The starting design is a 70-residue helical minibinder that lays its third helix across its target, protein ninG, with support from its first helix and an N-terminal loop. All structures and binding outcomes here are model outputs rather than measurements.

Target: MGYYDRFNKGGKKPKHQRSEKQKWVDKLDRLMSVYIRMRDSREFHYKYFRCISCGRILPIDQADNGHYCGRTHMSLRFDTRNQNAECKRCNRFSSDHLIGYRKNLVMKLGRLAYLQKHPHIPLDMDEVKRLGEQQVDLLEVMKHQAKNWSVFELQELYKYYAALILKMNEEKDNE

Starting design: MDEDGGVVISPKELKHAVRRAAARSPKAAARLSAFIKKNGIDPDNPTDKQREELVVFIQDLFYLYLYSEE

Backbone model:
Amino acid sequence: MGYYDRFNKGGKKPKHQRSEKQKWVDKLDRLMSVYIRMRDSREFHYKYFRCISCGRILPIDQADNGHYCGRTHMSLRFDTRNQNAECKRCNRFSSDHLIGYRKNLVMKLGRLAYLQKHPHIPLDMDEVKRLGEQQVDLLEVMKHQAKNWSVFELQELYKYYAALILKMNEEKDNE
Amino acid sequence: MDEDGGVVISPKELKHAVRRAAARSPKAAARLSAFIKKNGIDPDNPTDKQREELVVFIQDLFYLYLYSEE
Repeated sequence: MGYYDRFNKGGKKPKHQRSEKQKWVDKLDRLMSVYIRMRDSREFHYKYFRCISCGRILPIDQADNGHYCGRTHMSLRFDTRNQNAECKRCNRFSSDHLIGYRKNLVMKLGRLAYLQKHPHIPLDMDEVKRLGEQQVDLLEVMKHQAKNWSVFELQELYKYYAALILKMNEEKDNE
Repeated sequence: MDEDGGVVISPKELKHAVRRAAARSPKAAARLSAFIKKNGIDPDNPTDKQREELVVFIQDLFYLYLYSEE
């Protein structure tokens, strides 16, 4: 009796049954995919996106939520700098898609960082690249940090991004 | 990178994107108009290079809008 109780009382669940945390991780993954595909098509009225890997402008139904640092890196799994719209061809069928991904992510994060500091056009493209390299290098460092998400943290992220999706859906419906 | 299999944003959708970018503020409209004039862009018949430059500029205006909170 106590022998079986010890094995079962370890908090270990059957492999086919997901923990509450894993259910929320999966739920948040799905929400983030919707959010990122909407975010990256917003300037094109949610109809088109620019693929982060190949740079082509494609209809939104060709978009996946592509991760720069893979989803096993929990510190970055829900980080919106690490998630960008990527076409299905690049994400699913290109073994070297991360080369183009990194190059374009440098420029994307650089433009965002630049315009936050220097809210005017034209942009200094040497400074844009320098800032973007810093941002991507930071992601590379952060991916090695451990992150143990709580259910509460996952629920708070879910509420936050669900609200942003709602706002973008209202914008889409109003043209 | 080739234009071989990609769907190119239609002239209509590009004009829509331009119109929406300009509608965000009078400042955005002025910036977009100046960019088009400076680069000699015919909105009805842009070259492939002009199309890419206009898309990037629209993205920059969008990013500026997000951080300017206007």

On the binder's third helix, Gln59 hydrogen-bonds to target Glu43, Asp60 forms a salt bridge with target Arg111, and Phe62 rests against target Arg42 and Glu43. Binder Tyr63 lies along the target helix bearing Arg111, Leu112 and Leu115. In the binder's loop, Val7 and Ile9 meet target Pro59 and Tyr48, respectively. Each round makes substitutions in the incumbent, the best binder design so far, and is judged against it.

If Q59W/D60Y is applied to the third helix, binding is predicted to go down. The variant cannot be placed confidently on the target. Bulky aromatics replace both the amide that bonded to target Glu43 and the acid that paired with Arg111, so either substitution, or both, could be responsible.

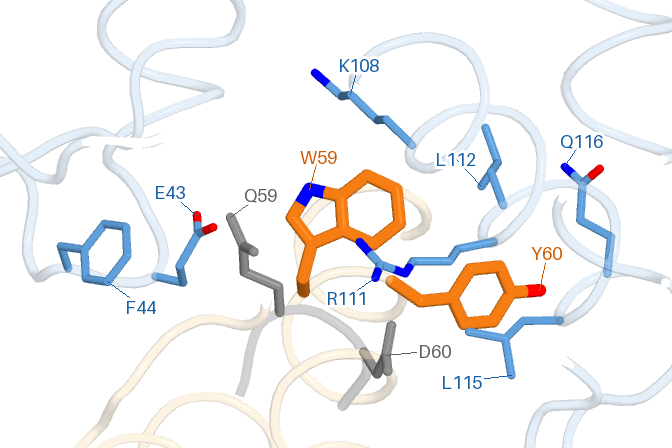
Q59W/D60Y near target Glu43, Phe44 and Arg111, with old side chains in gray, new ones in orange and target residues in blue. Each close-up shows one of several predicted models, with close polar atoms joined by dashes; the description keeps to bonds found in a majority of the models.

In round two, the F62Y variant is a better predicted binder than the incumbent, and replaces it. The ring still lies against target Arg42 and Glu43, charged neighbors that may suit an added hydroxyl. The pose also shifts: binder Val7 now packs against target Tyr48 and Ile57 and makes a backbone hydrogen bond with Ile57, while binder Glu13, Val55 and Leu61 give up contacts. The benefit may therefore arise partly in the loop.

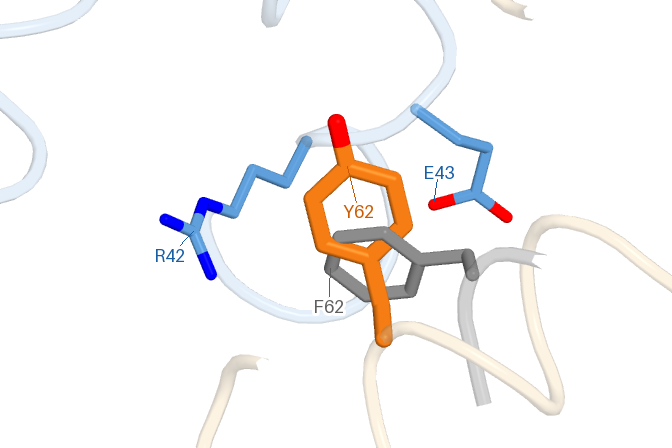
F62Y beside target Arg42 and Glu43.

Should Y63F be adopted, the target is expected to be held more weakly. In the incumbent's pose, binder Tyr63 hydrogen-bonds to target Asp40 and Lys108. Phenylalanine still packs, against Lys108, Arg111 and Leu112, but cannot make those bonds. The binder's loop also loses contacts with target Tyr48, Arg56 and Pro59, so the cost need not be local.

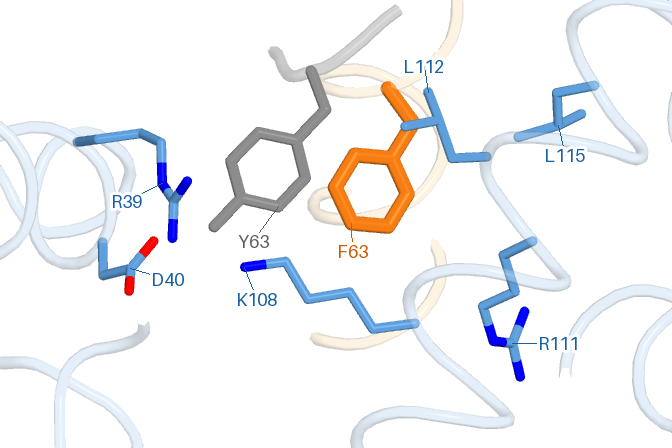
Y63F among target Arg39, Asp40, Lys108, Arg111 and Leu112.

D60S, in the third helix, disfavors binding in the model. Serine still touches target Arg111, but the salt bridge and the contact with Leu115 disappear, and the binder's loop loses some packing. A small neutral side chain seems a poor replacement for a carboxylate facing an arginine.

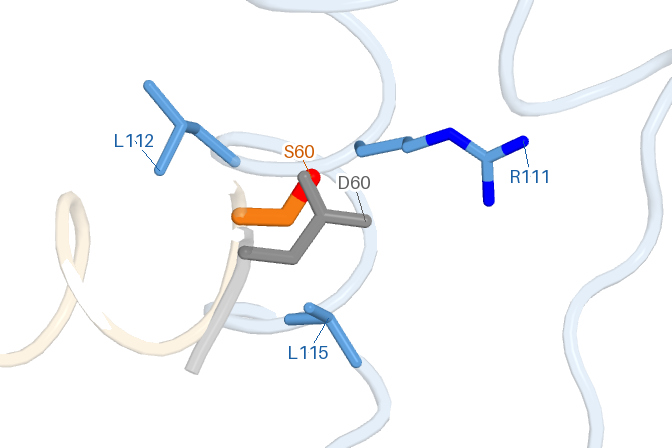
D60S with target Arg111, Leu112 and Leu115.

R20H, in the first helix, is expected to weaken binding greatly. Binder Arg20 lies against target His45, and with histidine in its place no reliable pose emerges. Arginine's reach or its positive charge may matter here, with target Glu43 and Glu175 nearby.

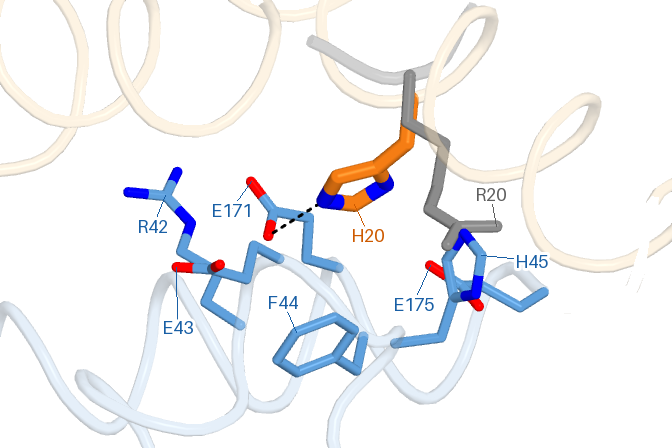
R20H near target Glu43, His45 and Glu175.

If A17R is introduced in the same helix, predicted binding falls sharply. Binder Ala17 only grazes target Glu43, and the arginine variant has no dependable placement. An opposite charge beside a glutamate looks attractive, but there may be no room for so long a side chain.

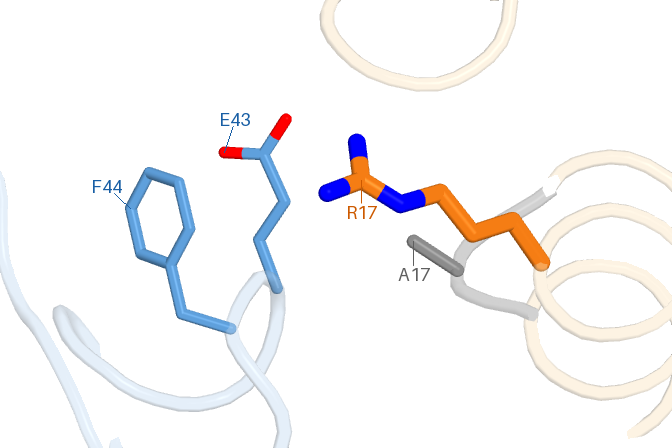
A17R next to target Glu43 and Phe44.

The E52Q variant is modelled as a worse binder than the incumbent. Glu52, on the binder's third helix, forms a salt bridge with target Arg50. Glutamine keeps nearly the same shape but drops the charge, and the pose becomes uncertain, which suggests that the charge is what counts.

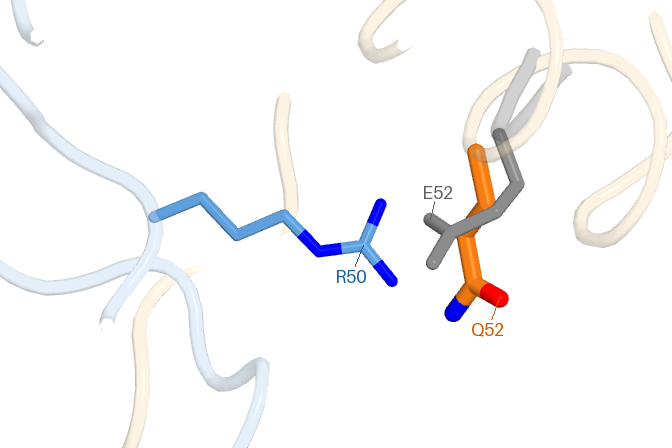
E52Q opposite target Arg50.

Should I9M/D60Y be adopted, the predicted hold on the target weakens. The model settles on no convincing complex. Binder Ile9 nestles against target Phe44, Tyr48 and Ile57, where flexible methionine may fit less well, and tyrosine again removes the acid facing Arg111. The two effects cannot be separated.

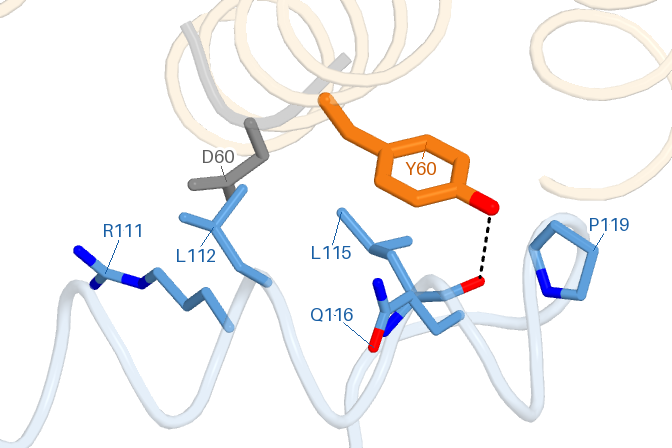
D60Y near target Arg111, Leu112 and Leu115.

Q59L, in the binder's third helix, is computed to disfavor binding. Leucine is close to glutamine in size but cannot donate the hydrogen bond to target Glu43, and the variant's position is left in doubt. Since this substitution comes alone, it points more directly than round one to the value of the amide.

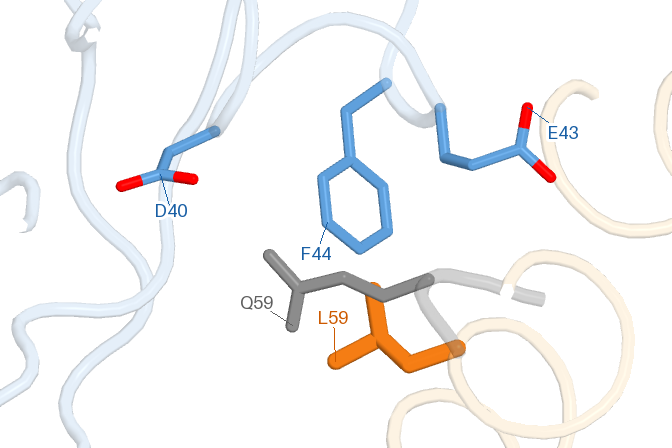
Q59L with target Asp40, Glu43 and Phe44.

Y63Q is expected to leave binding about as it is, so the incumbent stays. Glutamine keeps only the contact with target Leu112, which binder Asp60 now also touches. The hydrogen bonds to Asp40 and Lys108 vanish at no clear cost, so their loss alone is unlikely to explain Y63F. Neither those bonds nor the ring appears essential.

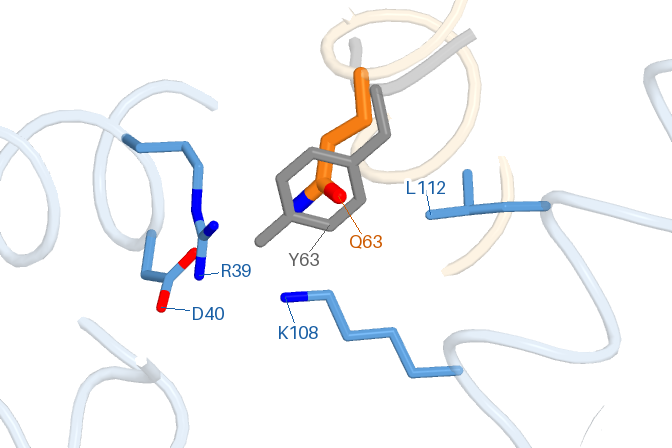
Y63Q among target Arg39, Asp40, Lys108 and Leu112.

If G5F is applied to the binder's loop, binding is predicted to drop. Glycine brushes target Leu58, and phenylalanine merely brushes Arg56. The pose shifts, restoring some starting contacts along the helices, but binder Val7 loses its packing on target Tyr48 and Ile57 and its backbone hydrogen bond. Glycine's flexibility may help the loop settle.

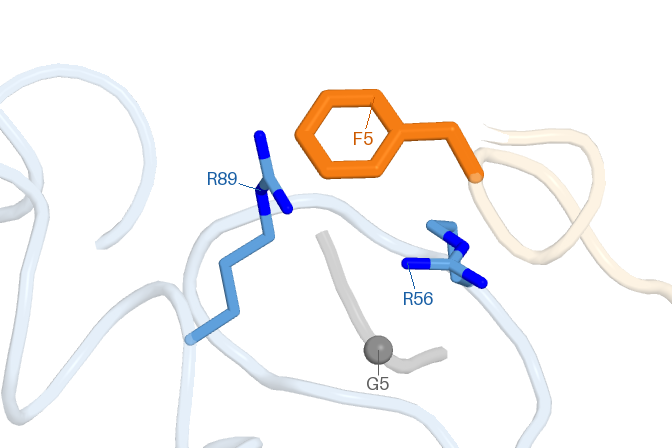
G5F with target Arg56 and Arg89, the old binder overlaid on the new pose.

The R20D variant is a far worse predicted binder than the incumbent. The long, positive side chain that met target His45 becomes a short acid, and no trustworthy pose results. Repulsion from nearby target glutamates could contribute, but histidine also fares badly, so losing arginine itself is the simpler explanation.

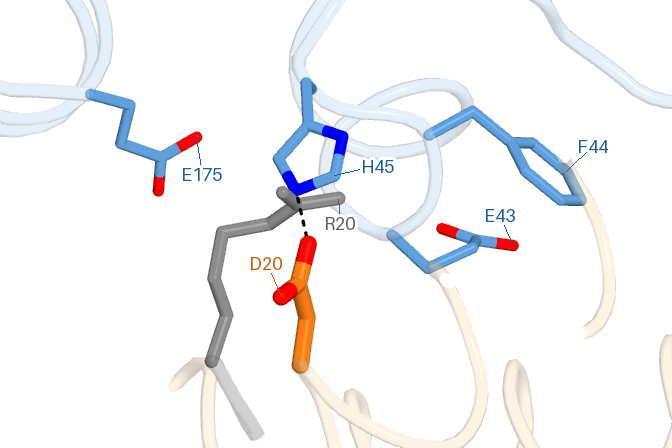
R20D near target Glu43, His45 and Glu175.

Should E52D be adopted, the target is predicted to be held more tightly, and this variant becomes the incumbent. The shorter acid makes no steady contact in this model, where glutamate paired with target Arg50. Binder Arg20 gains a contact with target Glu175, while Ile9 loses one with target Tyr48. These changes do not clearly explain the gain, although aspartate, unlike glutamine, keeps a negative charge near Arg50.

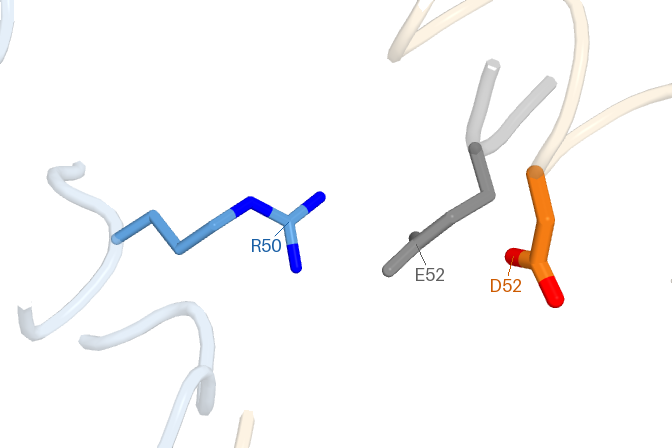
E52D opposite target Arg50.

H16R, in the binder's first helix, works against binding in the prediction. Neither histidine nor arginine keeps a steady contact with the target, and the only change is a new contact between binder Leu64 and target Gln116. The contacts do not account for this result.

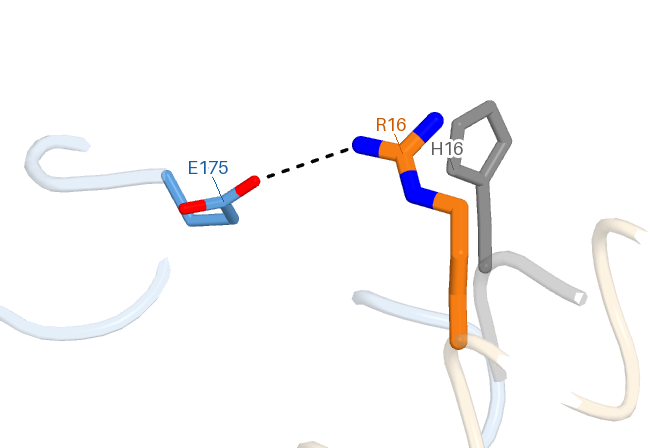
H16R with target Glu175.

L61R, in the third helix, is expected to weaken binding severely. Binder Leu61 only skims target Ile121, yet arginine leaves the complex without a credible pose. A charge may be unwelcome beside target Leu115 and Ile121, or the leucine may support the binder's own fold.

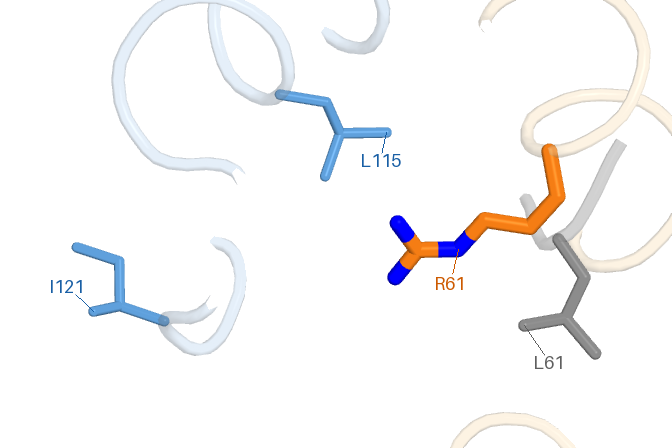
L61R near target Leu115 and Ile121.

If V7I/Y63L is applied, predicted binding rises greatly, and the variant takes over as incumbent. In the loop, isoleucine keeps valine's packing on target Tyr48, Ile57 and Pro59 and the backbone hydrogen bond, and also reaches Leu58. Tyr63, which lies on target Arg111, Leu112 and Leu115 in the preceding model, gives way to a leucine against Arg39. Binder Ile58 and Leu64 gain contacts with target Glu43 and Gln116, while Leu66 loses a backbone hydrogen bond to target Arg42 and Tyr67 leaves target Arg39. Fuller loop packing and a better-seated helix are both plausible, but neither substitution is tested alone.

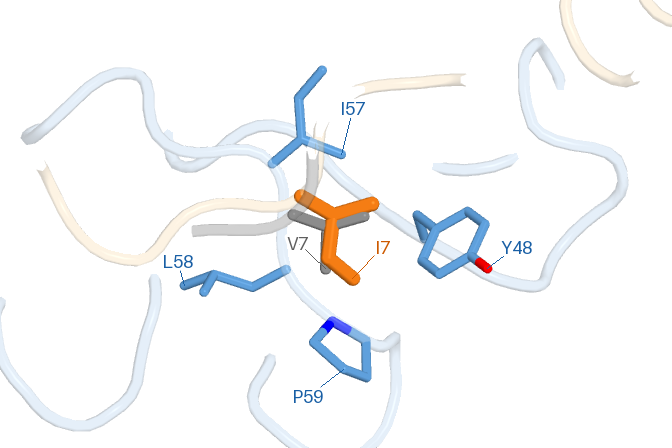
V7I against target Tyr48, Ile57, Leu58 and Pro59.

The best design overall carries V7I/E52D/F62Y/Y63L. It is predicted to bind far better than the start, with a confidently modelled interface in which binder Asp52 does form a salt bridge with target Arg50.

Final design: MDEDGGIVISPKELKHAVRRAAARSPKAAARLSAFIKKNGIDPDNPTDKQRDELVVFIQDLYLLYLYSEE

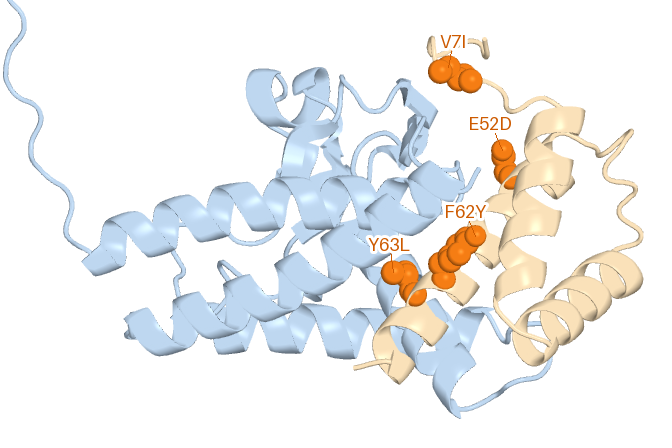
The whole final complex, with the target in pale blue, the binder in pale orange and side chains that differ from the start as orange spheres.

For ninG, the predictions favor a polar and hydrophobic helix backed by a well-packed loop. The loop wants branched hydrophobic side chains, binder Ile7 and Ile9, over the target's Phe44, Tyr48 and Ile57 to Pro59, with a backbone hydrogen bond to Ile57. On the third helix, the models prefer acids at binder positions 52 and 60 facing target Arg50 and Arg111, glutamine at 59 for target Glu43, and tyrosine at 62 against target Arg42 and Glu43. Position 63 needs no ring: glutamine is tolerated and leucine appears in the best design, though phenylalanine does worse than tyrosine. Binder Leu64 and Tyr67 add packing around target Leu112, and the first helix should keep Arg20 against target His45.

The predictions argue against neutralizing either acid, replacing Gln59 with a hydrophobic residue, putting a bulky ring at Gly5, or introducing arginine at binder positions 16, 17 or 61. Even positions that scarcely touch this target can be costly to change.